# Editing a nanobody against the phosphocarrier protein HPr

The target is HPr from Gammaproteobacteria, a small protein of a family that relays phosphoryl groups between other proteins. The site spans the exposed sides of two helices and the loops beside them, and the binder is a nanobody of 125 residues. All structures and outcomes here are computed predictions, not measurements.

Target sequence: MTSQLKTNLSNTSLLKTPLLKTSVSCEVVNIKGLHARAAARIVTTANQFDSTVTVTHKENIAPANSLIKLLTLNAPKGSVLVFDSEGDDCMQVSEALKILVTSGFDE

Starting nanobody: QVQLQESGGGLVQAGGSLRLSCAASGRTISNYVVGWYRQAPGKEREFVATILVIGIALYADSVKGRFTISRDNAKNTVYLQMNSLKPEDTAVYYCAARPGGGKLNPVSQDGYDYWGQGTQVTVSS

Structure prediction before any mutation:
């Protein structure tokens, strides 16, 4: 699981760069869920990378760079968020967002 | 406008540890992405670790589990704790920084605006 992901990150991110895509799922673990501060941390994190990121909860989709649209996802504790990332550093931004969500949005 | 100064390098036996410091001056770097890169003789400079604005850390596979990057915003300093050092870790280590909102690949050296002068780490067998 983790070793295969690490191997794929090493192999795909360094050599040639067709526009890469990845999709990862994460469960919201903090008591307040995807509230304003949590959403702001998604925005801040995603903005440190080149890739574009969208976030999905059920049938609702938001770009990771829009605080207002992220808040409309209505994702309490226990919700599953899907991060779809596209770009040269899509594997890295996905890893960062997974760390953020699984830490409870650093709360 | 940011100046970076590495320290903490030196000679250490394989299996040993070192802690590198990257002290910043000129501006606070709390809103900066800060990374460590290294260059061994005859090789290209390579990514080691980066720490994002809110403290999320990413690592090269070759150092994952052995190295830890951390940030102390009160001291305007980023650290690289290097444990279980191997001879292949021998290199000049460089600290690099760029603003956090640049939407640039944080594991690519091309996106970093500011670089330190480097500190030598030598791991003997």
């Amino acid at each position: 699981m983790t070793s295969q992901l690490k191997t794929n990150l090493s192999n795909t991110s360094l050599l040639k760069t067709p526009l890469l895509k990845t999709s990862v799922s994460c469960e919201v673990v903090n008591i307040k869920g995807l509230h304003a501060r949590a959403a702001a941390r998604i925005v801040t994190t995603a903005n440190q990378f080149d890739s574009t990121v969208t976030v999905t909860h059920k049938e609702n989709i938001a770009p990771a760079n829009s605080l207002i649209k992220l808040l409309t996802l209505n994702a309490p504790k226990g919700s599953v968020l899907v991060f779809d990332s596209e770009g040269d550093d899509c594997m890295q931004v996905s890893e960062a967002l997974k760390i953020l969500v699984t830490s409870g949005f650093d709360e | 406008q940011v100046q970076l100064q590495e320290s903490g390098g030196g000679l250490v036996q394989a299996g040993g540890s070192l802690r590198l410091s990257c002290a910043a001056s000129g501006r606070t770097i709390s809103n900066y992405v800060v990374g460590w890169y290294r260059q061994a003789p005859g090789k290209e400079r390579e990514f080691v670790a980066t720490i994002l604005v809110i403290g999320i850390a990413l690592y090269a596979d070759s150092v994952k589990g052995r190295f830890t990057i951390s940030r102390d915003n009160a001291k305007n300093t980023v650290y690289l704790q290097m444990n279980s050092l191997k001879p292949e870790d021998t290199a000049v280590y460089y600290c690099a920084a760029r603003p956090g909102g640049g939407k640039l690949n944080p594991v690519s050296q091309d996106g970093y605006d500011y670089w330190g002068q480097g500190t030598q780490v030598t791991v003997s067998s």

Residues are numbered sequentially along each chain, without an antibody numbering scheme. At the start, the binder's CDR2 loop lies across the target's helices, while its CDR3 loop meets the target around Asn47, Gln48 and Phe49 and reaches Asp89 and Gln92. Each variant is made from the running best and compared with it, and its edits are kept only if it does better.

## 1. V33Y

Q: Should I expect V33Y to boost binding?

A: No, expect a steep decline. The binder's Val33, in CDR1, rests against target Gln48. With tyrosine there, the nanobody has no reliable placement, perhaps because the ring is too large for the space beside Gln48. The starting design remains the running best.

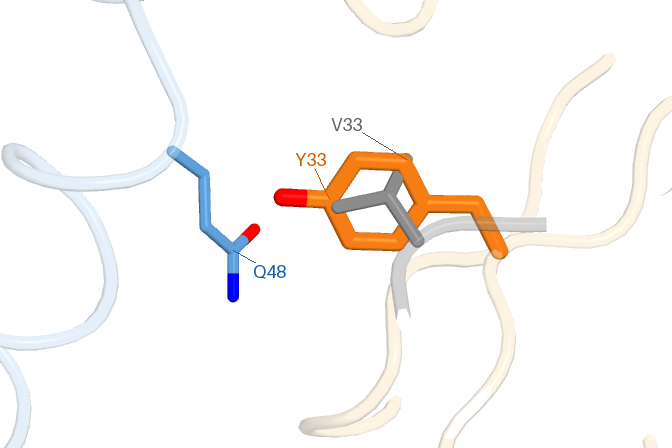
V33Y beside target Gln48, with the old side chain in gray, the new one in orange and the target residue in blue. In every panel, a dashed line is a polar contact in that particular model; the discussion ignores those that don't recur across predictions.

## 2. I54W

Q: How would you categorise I54W: likely affinity-enhancing, affinity-reducing or affinity-neutral?

A: Affinity-reducing, by prediction. Ile54 in CDR2 lies against target Arg41. Tryptophan keeps that contact and adds Thr44, while binder Lys103 gains a hydrogen bond to the backbone of target Ser51. These added contacts do not explain the decline, and the edit is dropped.

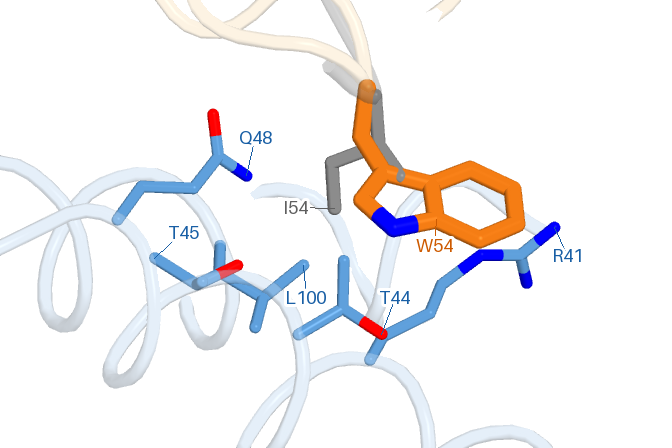
I54W among target Arg41, Thr44, Thr45, Gln48 and Leu100.

## 3. L58V

Q: Is the target predicted to be bound less tightly after L58V?

A: Yes, far less tightly in the model. Leu58 in CDR2 sits against target Phe49, Glu95 and Ala96, and with valine no dependable complex emerges. Valine is also hydrophobic, but it is shorter and may fail to reach across this patch. Leu58 stays.

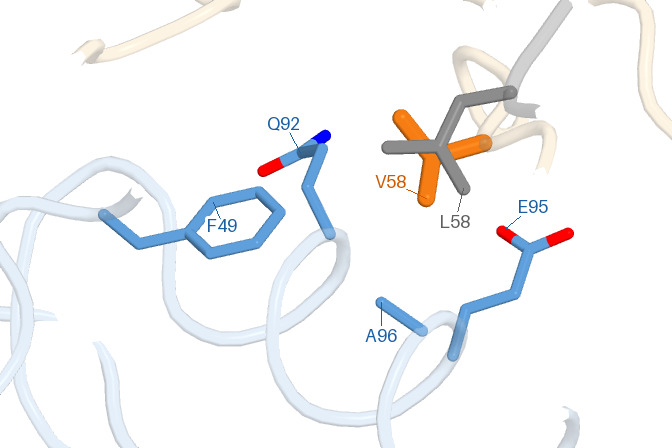
L58V with target Phe49, Gln92, Glu95 and Ala96.

## 4. V53Y, I54Y and P106H

Q: Can you tell me whether predicted binding gets worse or better with V53Y, I54Y and P106H?

A: Much worse, most likely. In CDR2, Val53 touches target Thr44 and Gln48 and hydrogen-bonds to Gln48 through its own backbone, while Ile54 meets target Arg41. In CDR3, Pro106 leans on target Phe49. The variant cannot be placed with confidence and is set aside. Three larger aromatic side chains may crowd the interface, though none can be singled out.

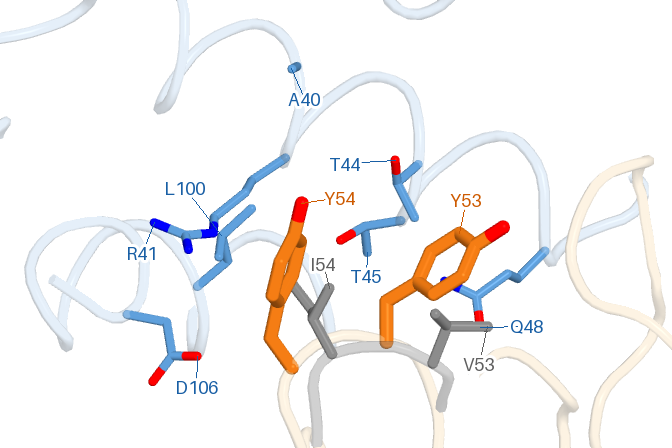
I54Y and V53Y laid onto the earlier design's pose, near target Arg41, Thr44, Thr45 and Gln48.

## 5. A57G

Q: I was wondering, is A57G expected to make this a weaker binder?

A: Not weaker; it is predicted to be stronger, in fact. Alanine and glycine at this CDR2 position both only graze target Ile99, so the contacts do not explain the gain. Glycine's backbone freedom might help its neighbours Ile56 and Leu58 settle against the target. A57G is carried forward in the new running best.

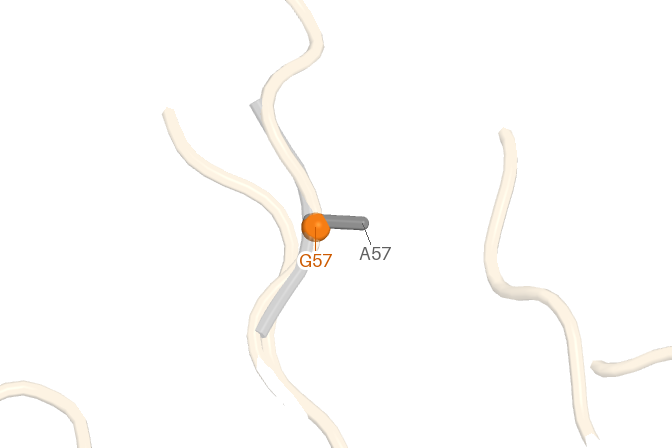
A57G, with no target residue close enough to be drawn.

## 6. L52V

Q: Should I expect a boost in binding from L52V?

A: No, expect a large decline. Leu52 in CDR2 lies against both Gln48 and Phe49 of the target, whereas valine keeps only Phe49. As at position 58, the length of leucine seems to matter as well as its hydrophobicity. Leu52 is retained.

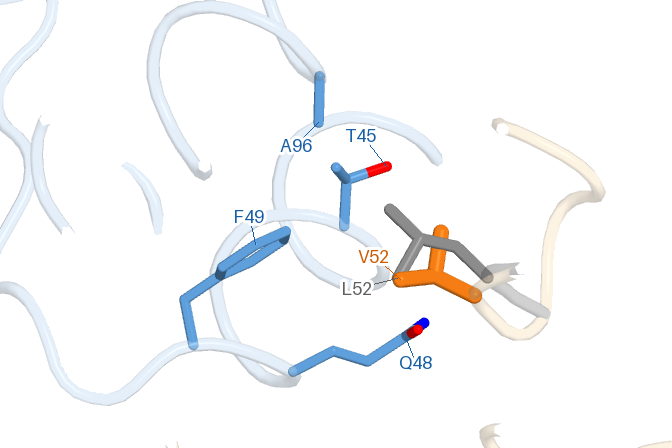
L52V with target Thr45, Gln48, Phe49 and Ala96.

## 7. V33Q, L52F and P106L

Q: Are V33Q, L52F and P106L together likely to be affinity-enhancing, affinity-reducing or affinity-neutral?

A: Strongly affinity-reducing, as computed. The binder's Val33, Leu52 and Pro106 together cover target Gln48 and Phe49. All three replacements are larger, and glutamine is polar too, so they may spoil a close fit. No trustworthy arrangement is found, and the running best stands.

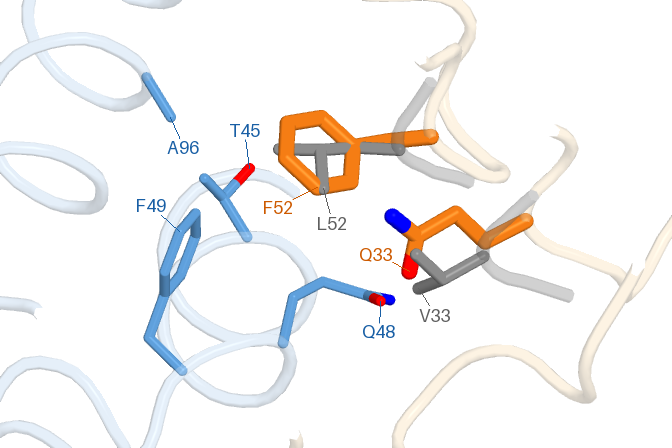
L52F and V33Q near target Thr45, Gln48, Phe49 and Ala96.

## 8. L58I, K103G and L104N

Q: In the model, will the target be bound less tightly after L58I, K103G and L104N?

A: Yes, much less tightly, by prediction. Binder Ile58 keeps target Phe49 but exchanges Glu95 and Ala96 for Gln92. In CDR3, Lys103 lies along target Asn47 and hydrogen-bonds to the backbone of Phe49 and Ser51. Glycine loses these contacts, although it keeps a backbone-to-backbone bond with Asn47 and adds one with Asp50. Binder position 104 makes only faint contact either way. The changes at 58 and 103 are both plausible causes, and none of the edits is kept.

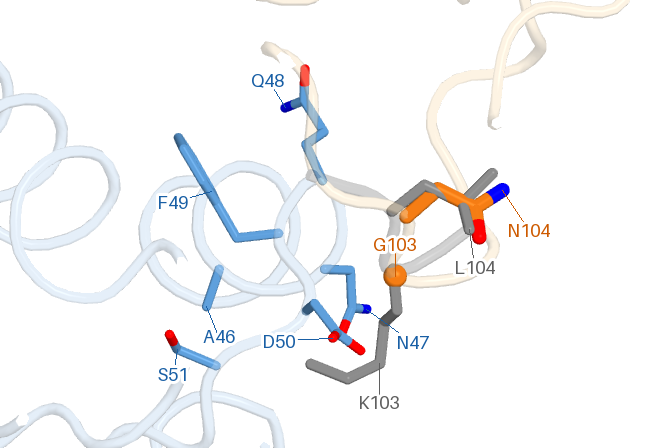
K103G and L104N along the target stretch from Ala46 to Ser51.

## 9. L52S, G57V and V107Q

Q: Does modelled binding get worse or better with the L52S, G57V and V107Q variant?

A: Far worse, most likely. Serine removes the hydrophobic bulk that binder Leu52 sets against target Gln48 and Phe49. Valine restricts the backbone at position 57, and glutamine makes position 107 polar where valine meets target Gln92. Any of these could contribute, but the variant's placement is too uncertain to tell. It is discarded.

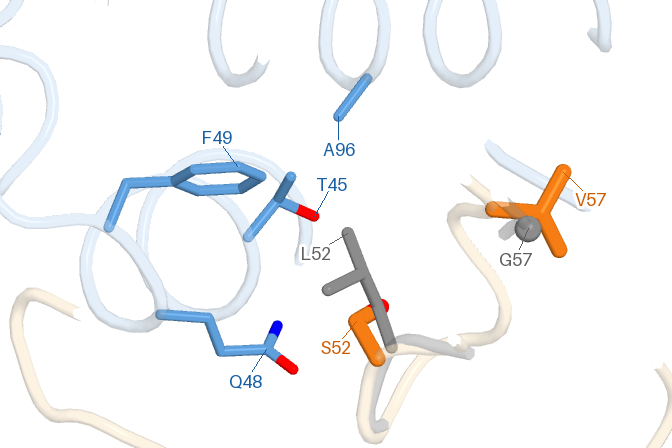
L52S and G57V laid onto the earlier design's pose, with target Thr45, Gln48, Phe49 and Ala96.

## 10. G100N, K103L and N105Y

Q: Might you tell me if G100N, K103L and N105Y are expected to make this a weaker binder?

A: Yes, a much weaker binder is predicted. In CDR3, Gly100 skims target Asn47 and Gln48, Lys103 bonds to the target's backbone, and Asn105 rests on target Asp89. A leucine side chain cannot donate hydrogen bonds, and the other two edits add bulk, which may be why no convincing complex forms. The running best is unchanged.

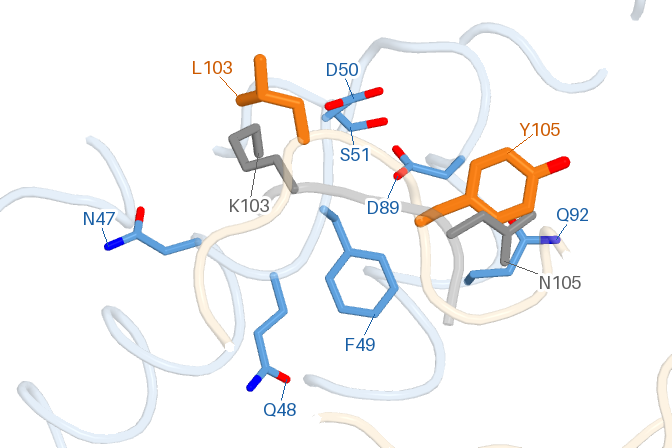
K103L and N105Y with target Asn47, Phe49, Ser51, Asp89 and Gln92.

## 11. V33A and I56V

Q: Should I expect V33A and I56V to boost binding?

A: No, expect a sharp decline. Binder Val33 meets target Gln48, and binder Ile56 covers a hydrophobic patch of target Ala96, Ile99 and Leu100. Both edits trim nonpolar side chains and may leave gaps, though their effects cannot be separated. The variant finds no reliable position and is dropped.

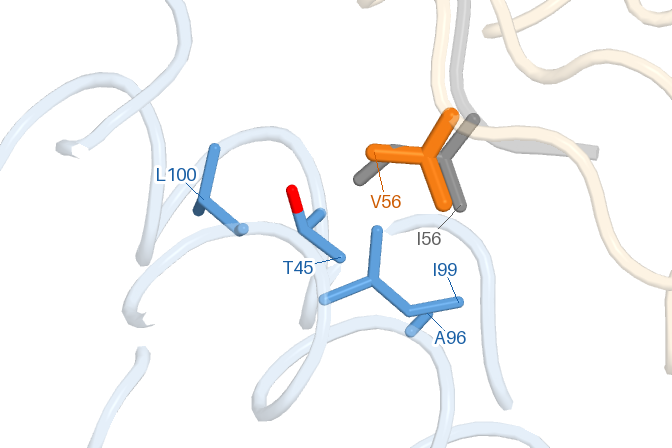
I56V with target Thr45, Ala96, Ile99 and Leu100.

## 12. L58S, N105G and P106L

Q: Which predicted category fits L58S, N105G and P106L: affinity-enhancing, affinity-reducing or affinity-neutral?

A: Affinity-reducing, by a wide computed margin. Binder Leu58 and Pro106 both press on target Phe49, and binder Asn105 touches target Asp89. Shrinking two of these side chains and removing proline's rigid ring plausibly undoes the packing around Phe49. The new contacts are too uncertain to read, and the edits are not kept.

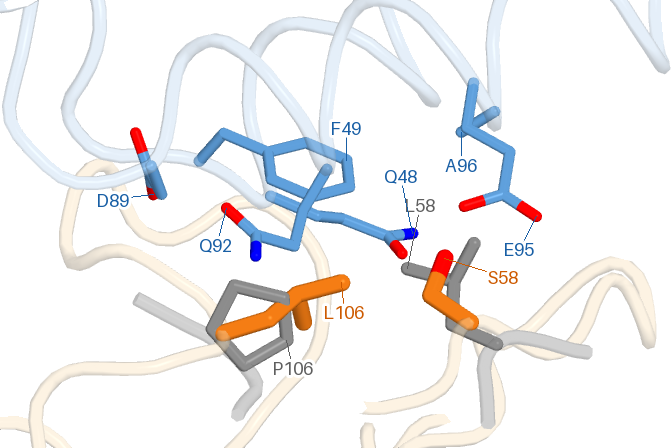
L58S and P106L near target Phe49, Asp89, Gln92, Glu95 and Ala96.

## 13. K103R, L104H and S108R

Q: Is the target likely to be bound less tightly after K103R, L104H and S108R?

A: No, more tightly, according to the prediction. In CDR3, Arg103 keeps lysine's packing and backbone pairing with target Asn47 and adds another hydrogen bond to that residue. It also bonds to the target backbone at Asp50 and Ser51, where lysine reaches Phe49 and Ser51. Arginine's broad guanidinium group has several donors, which may suit this run of exposed oxygens.

Binder His104 forms a backbone-to-backbone hydrogen bond with target Gln48, which leucine only brushes. Binder Arg108 comes just within reach of the oppositely charged target Asp88, whereas serine has no lasting contact. The credit cannot be divided, and all three edits enter the running best.

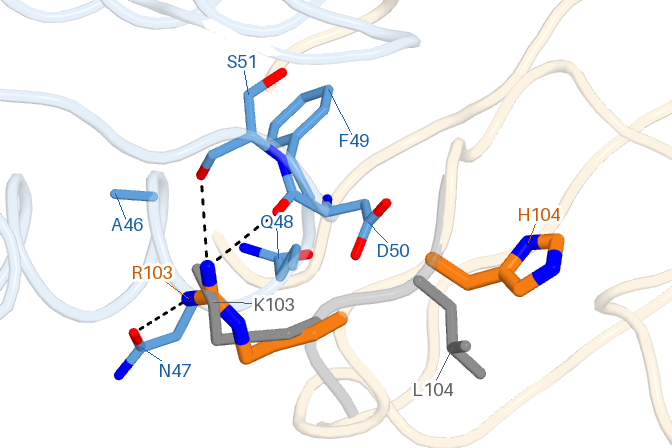
K103R and L104H beside target Asn47, Gln48, Phe49, Asp50 and Ser51.

## 14. G57A, G102L and H104L

Q: Can you tell me, please, whether predicted binding gets worse or better with G57A, G102L and H104L?

A: Most likely neither. Returning binder position 104 to leucine loses the backbone bond with target Gln48. Binder Leu102 lightly touches target Asn47, Gln48 and Phe49, where glycine makes no consistent contact, and position 57 still grazes target Ile99. The effects may be small or may cancel. The running best stays as it is.

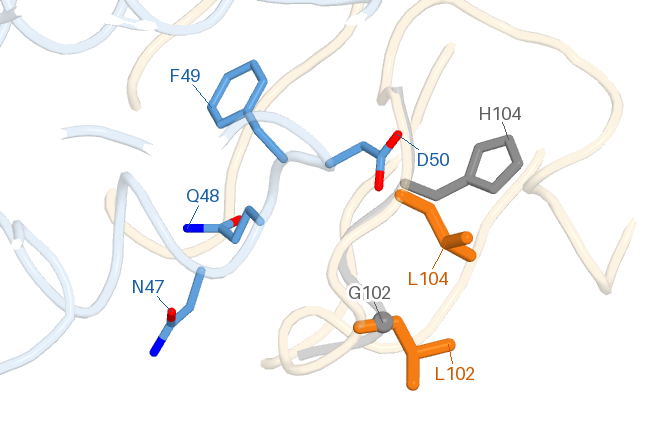
H104L and G102L with target Asn47, Gln48, Phe49 and Asp50.

## 15. G102L and H104L

Q: I was wondering, would G102L and H104L alone be expected to make a weaker binder?

A: Not weaker, just about equivalent in the model. Again binder Leu102 adds faint contacts and Leu104 loses the bond with target Gln48. Binder Arg103 also trades a hydrogen bond to target Asn47 for one to the backbone of Phe49. This variant differs from the previous one only at position 57, so glycine versus alanine seems to matter little in this setting. Neither edit is adopted here.

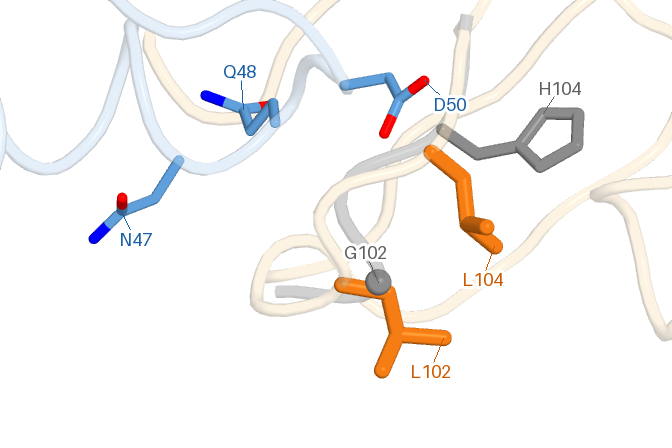
H104L and G102L with target Asn47, Gln48 and Asp50.

## 16. V53L, G101Y and R103I

Q: Should I expect V53L, G101Y and R103I to boost binding?

A: No, expect a large drop. Binder Ile103 loses all of arginine's hydrogen bonds to target Asn47, Asp50 and Ser51, and only brushes Asp50. Binder His104 loses its bond with target Gln48, although the backbone of Asn105 gains one to target Asp50. Binder Leu53 keeps valine's contacts with target Gln48 and adds Thr44, while Tyr101 gives up glycine's faint touch on target Asn47. The lost polar network is the likeliest cause, though it is not isolated. The variant is set aside.

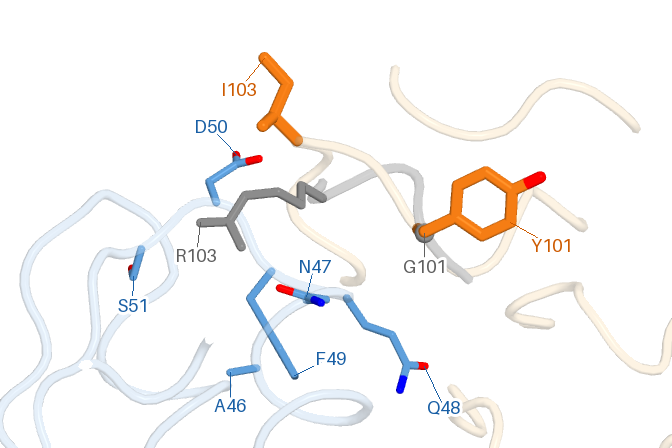
R103I and G101Y along target residues Ala46 to Ser51.

## 17. I54L and G102L

Q: How would you categorise I54L with G102L: likely affinity-enhancing, affinity-reducing or affinity-neutral?

A: Affinity-enhancing, by prediction. In the running best, binder Ile54 only skims the target, whereas leucine settles against target Arg41 and Thr44. Tryptophan reaches the same pair in variant 2 and fares worse, so any benefit probably depends on shape as well as reach. Binder Leu102 lightly touches target Asn47 and Gln48. The gain comes despite the loss of two hydrogen bonds to the target backbone, from binder Arg103 to Asp50 and from binder His104 to Gln48. Neither edit is tested alone, and both join the running best.

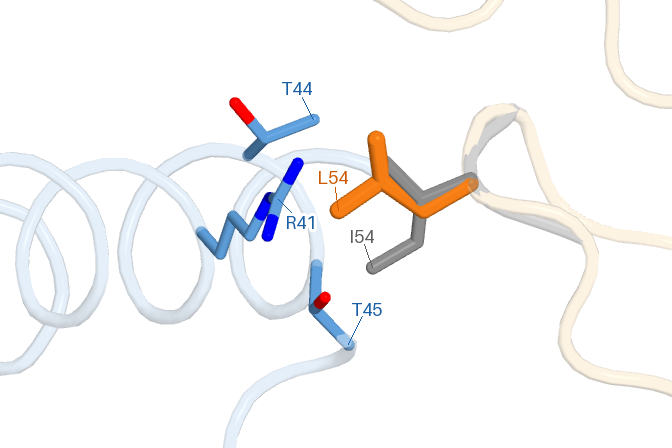
I54L with target Arg41, Thr44 and Thr45, the old binder laid onto the new pose.

## 18. V53H, L58N and H104R

Q: Is the target expected to be bound less tightly after V53H, L58N and H104R?

A: Yes, far less tightly, as modelled. Binder Val53 lies against target Gln48 and binder Leu58 against target Phe49 and Glu95, while His104 makes only slight contact. Polar side chains at the two CDR2 positions may disrupt that packing, but there is no credible placement to confirm it. The running best holds.

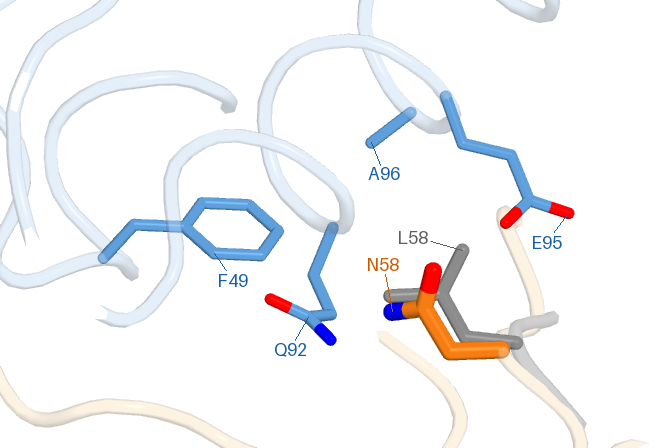
L58N laid onto the earlier design's pose, with target Phe49, Gln92, Glu95 and Ala96.

## 19. G57S, P106V and R108W

Q: Does predicted binding get worse or better with G57S, P106V and R108W?

A: Worse, most likely. Binder Val106 keeps proline's contact with target Phe49 and adds Gln92. Binder Trp108 spreads over target Leu5, Lys6 and Asp88, where arginine only grazes Asp88, and Ser57 still skims target Ile99. Binder Leu58 also gains target Gln92, and Arg103 regains its bond to the target's Asp50 backbone. The extra contacts do not explain the decline; replacing glycine and proline might alter the loops' preferred shapes. The edits are dropped.

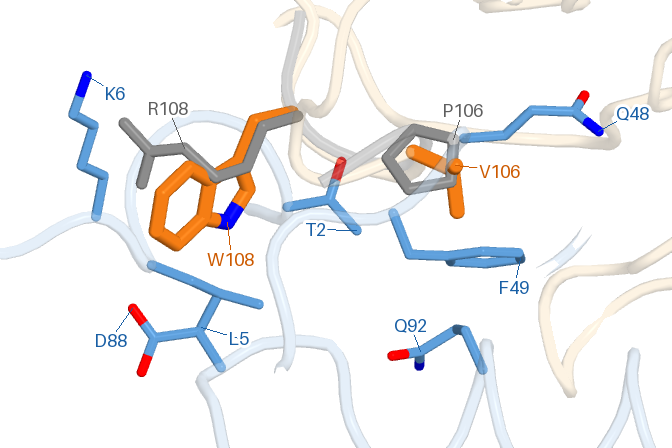
P106V and R108W with target Leu5, Lys6, Phe49, Asp88 and Gln92.

## The final design

The overall best is variant 17, which carries I54L, A57G, G102L, K103R, L104H and S108R. It is predicted to bind far better than the starting design, and its interface is modelled with confidence.

Final nanobody: QVQLQESGGGLVQAGGSLRLSCAASGRTISNYVVGWYRQAPGKEREFVATILVLGIGLYADSVKGRFTISRDNAKNTVYLQMNSLKPEDTAVYYCAARPGGLRHNPVRQDGYDYWGQGTQVTVSS

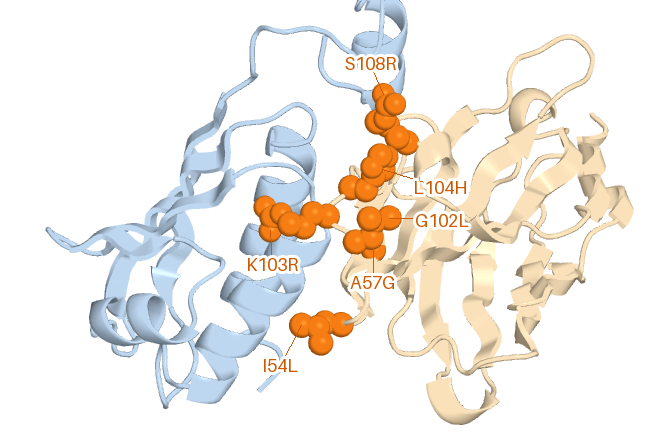
The whole final complex, with the target in pale blue, the binder in pale orange and the side chains that differ from the start as orange spheres.

## What this target wants from a binder

The predictions favor closely fitted nonpolar side chains around target Gln48 and Phe49, supplied by binder Val33, Leu52, Val53, Leu58 and Pro106. Beside these, binder Ile56 covers target Ala96, Ile99 and Leu100, and binder Leu54 lies against target Arg41 and Thr44. Glycine at binder position 57 helps in the starting design, though alanine does about as well in a later setting.

At the polar edge, they favor a long, positively charged hydrogen-bond donor at binder position 103, with arginine reaching target Asn47 and the Ser51 backbone in the best design. Binder Arg98 bonds to the backbone of target Gln48, and binder Asn105 rests on target Asp89. In the binder's framework, Lys64 forms a salt bridge with target Glu95 and Asp61 bonds to the backbone of target Ser3. No variant tests positions 61, 64 or 98, while 102 and 104 appear comparatively tolerant.

Single edits argue against shortening binder Leu52 or Leu58 to valine, and against tyrosine at 33 or tryptophan at 54. Combined edits suggest, less directly, keeping Pro106 and avoiding glycine or an aliphatic side chain at 103. Added contacts alone are a poor guide: the predictions favor side chains whose size, shape and polarity match the surface they meet.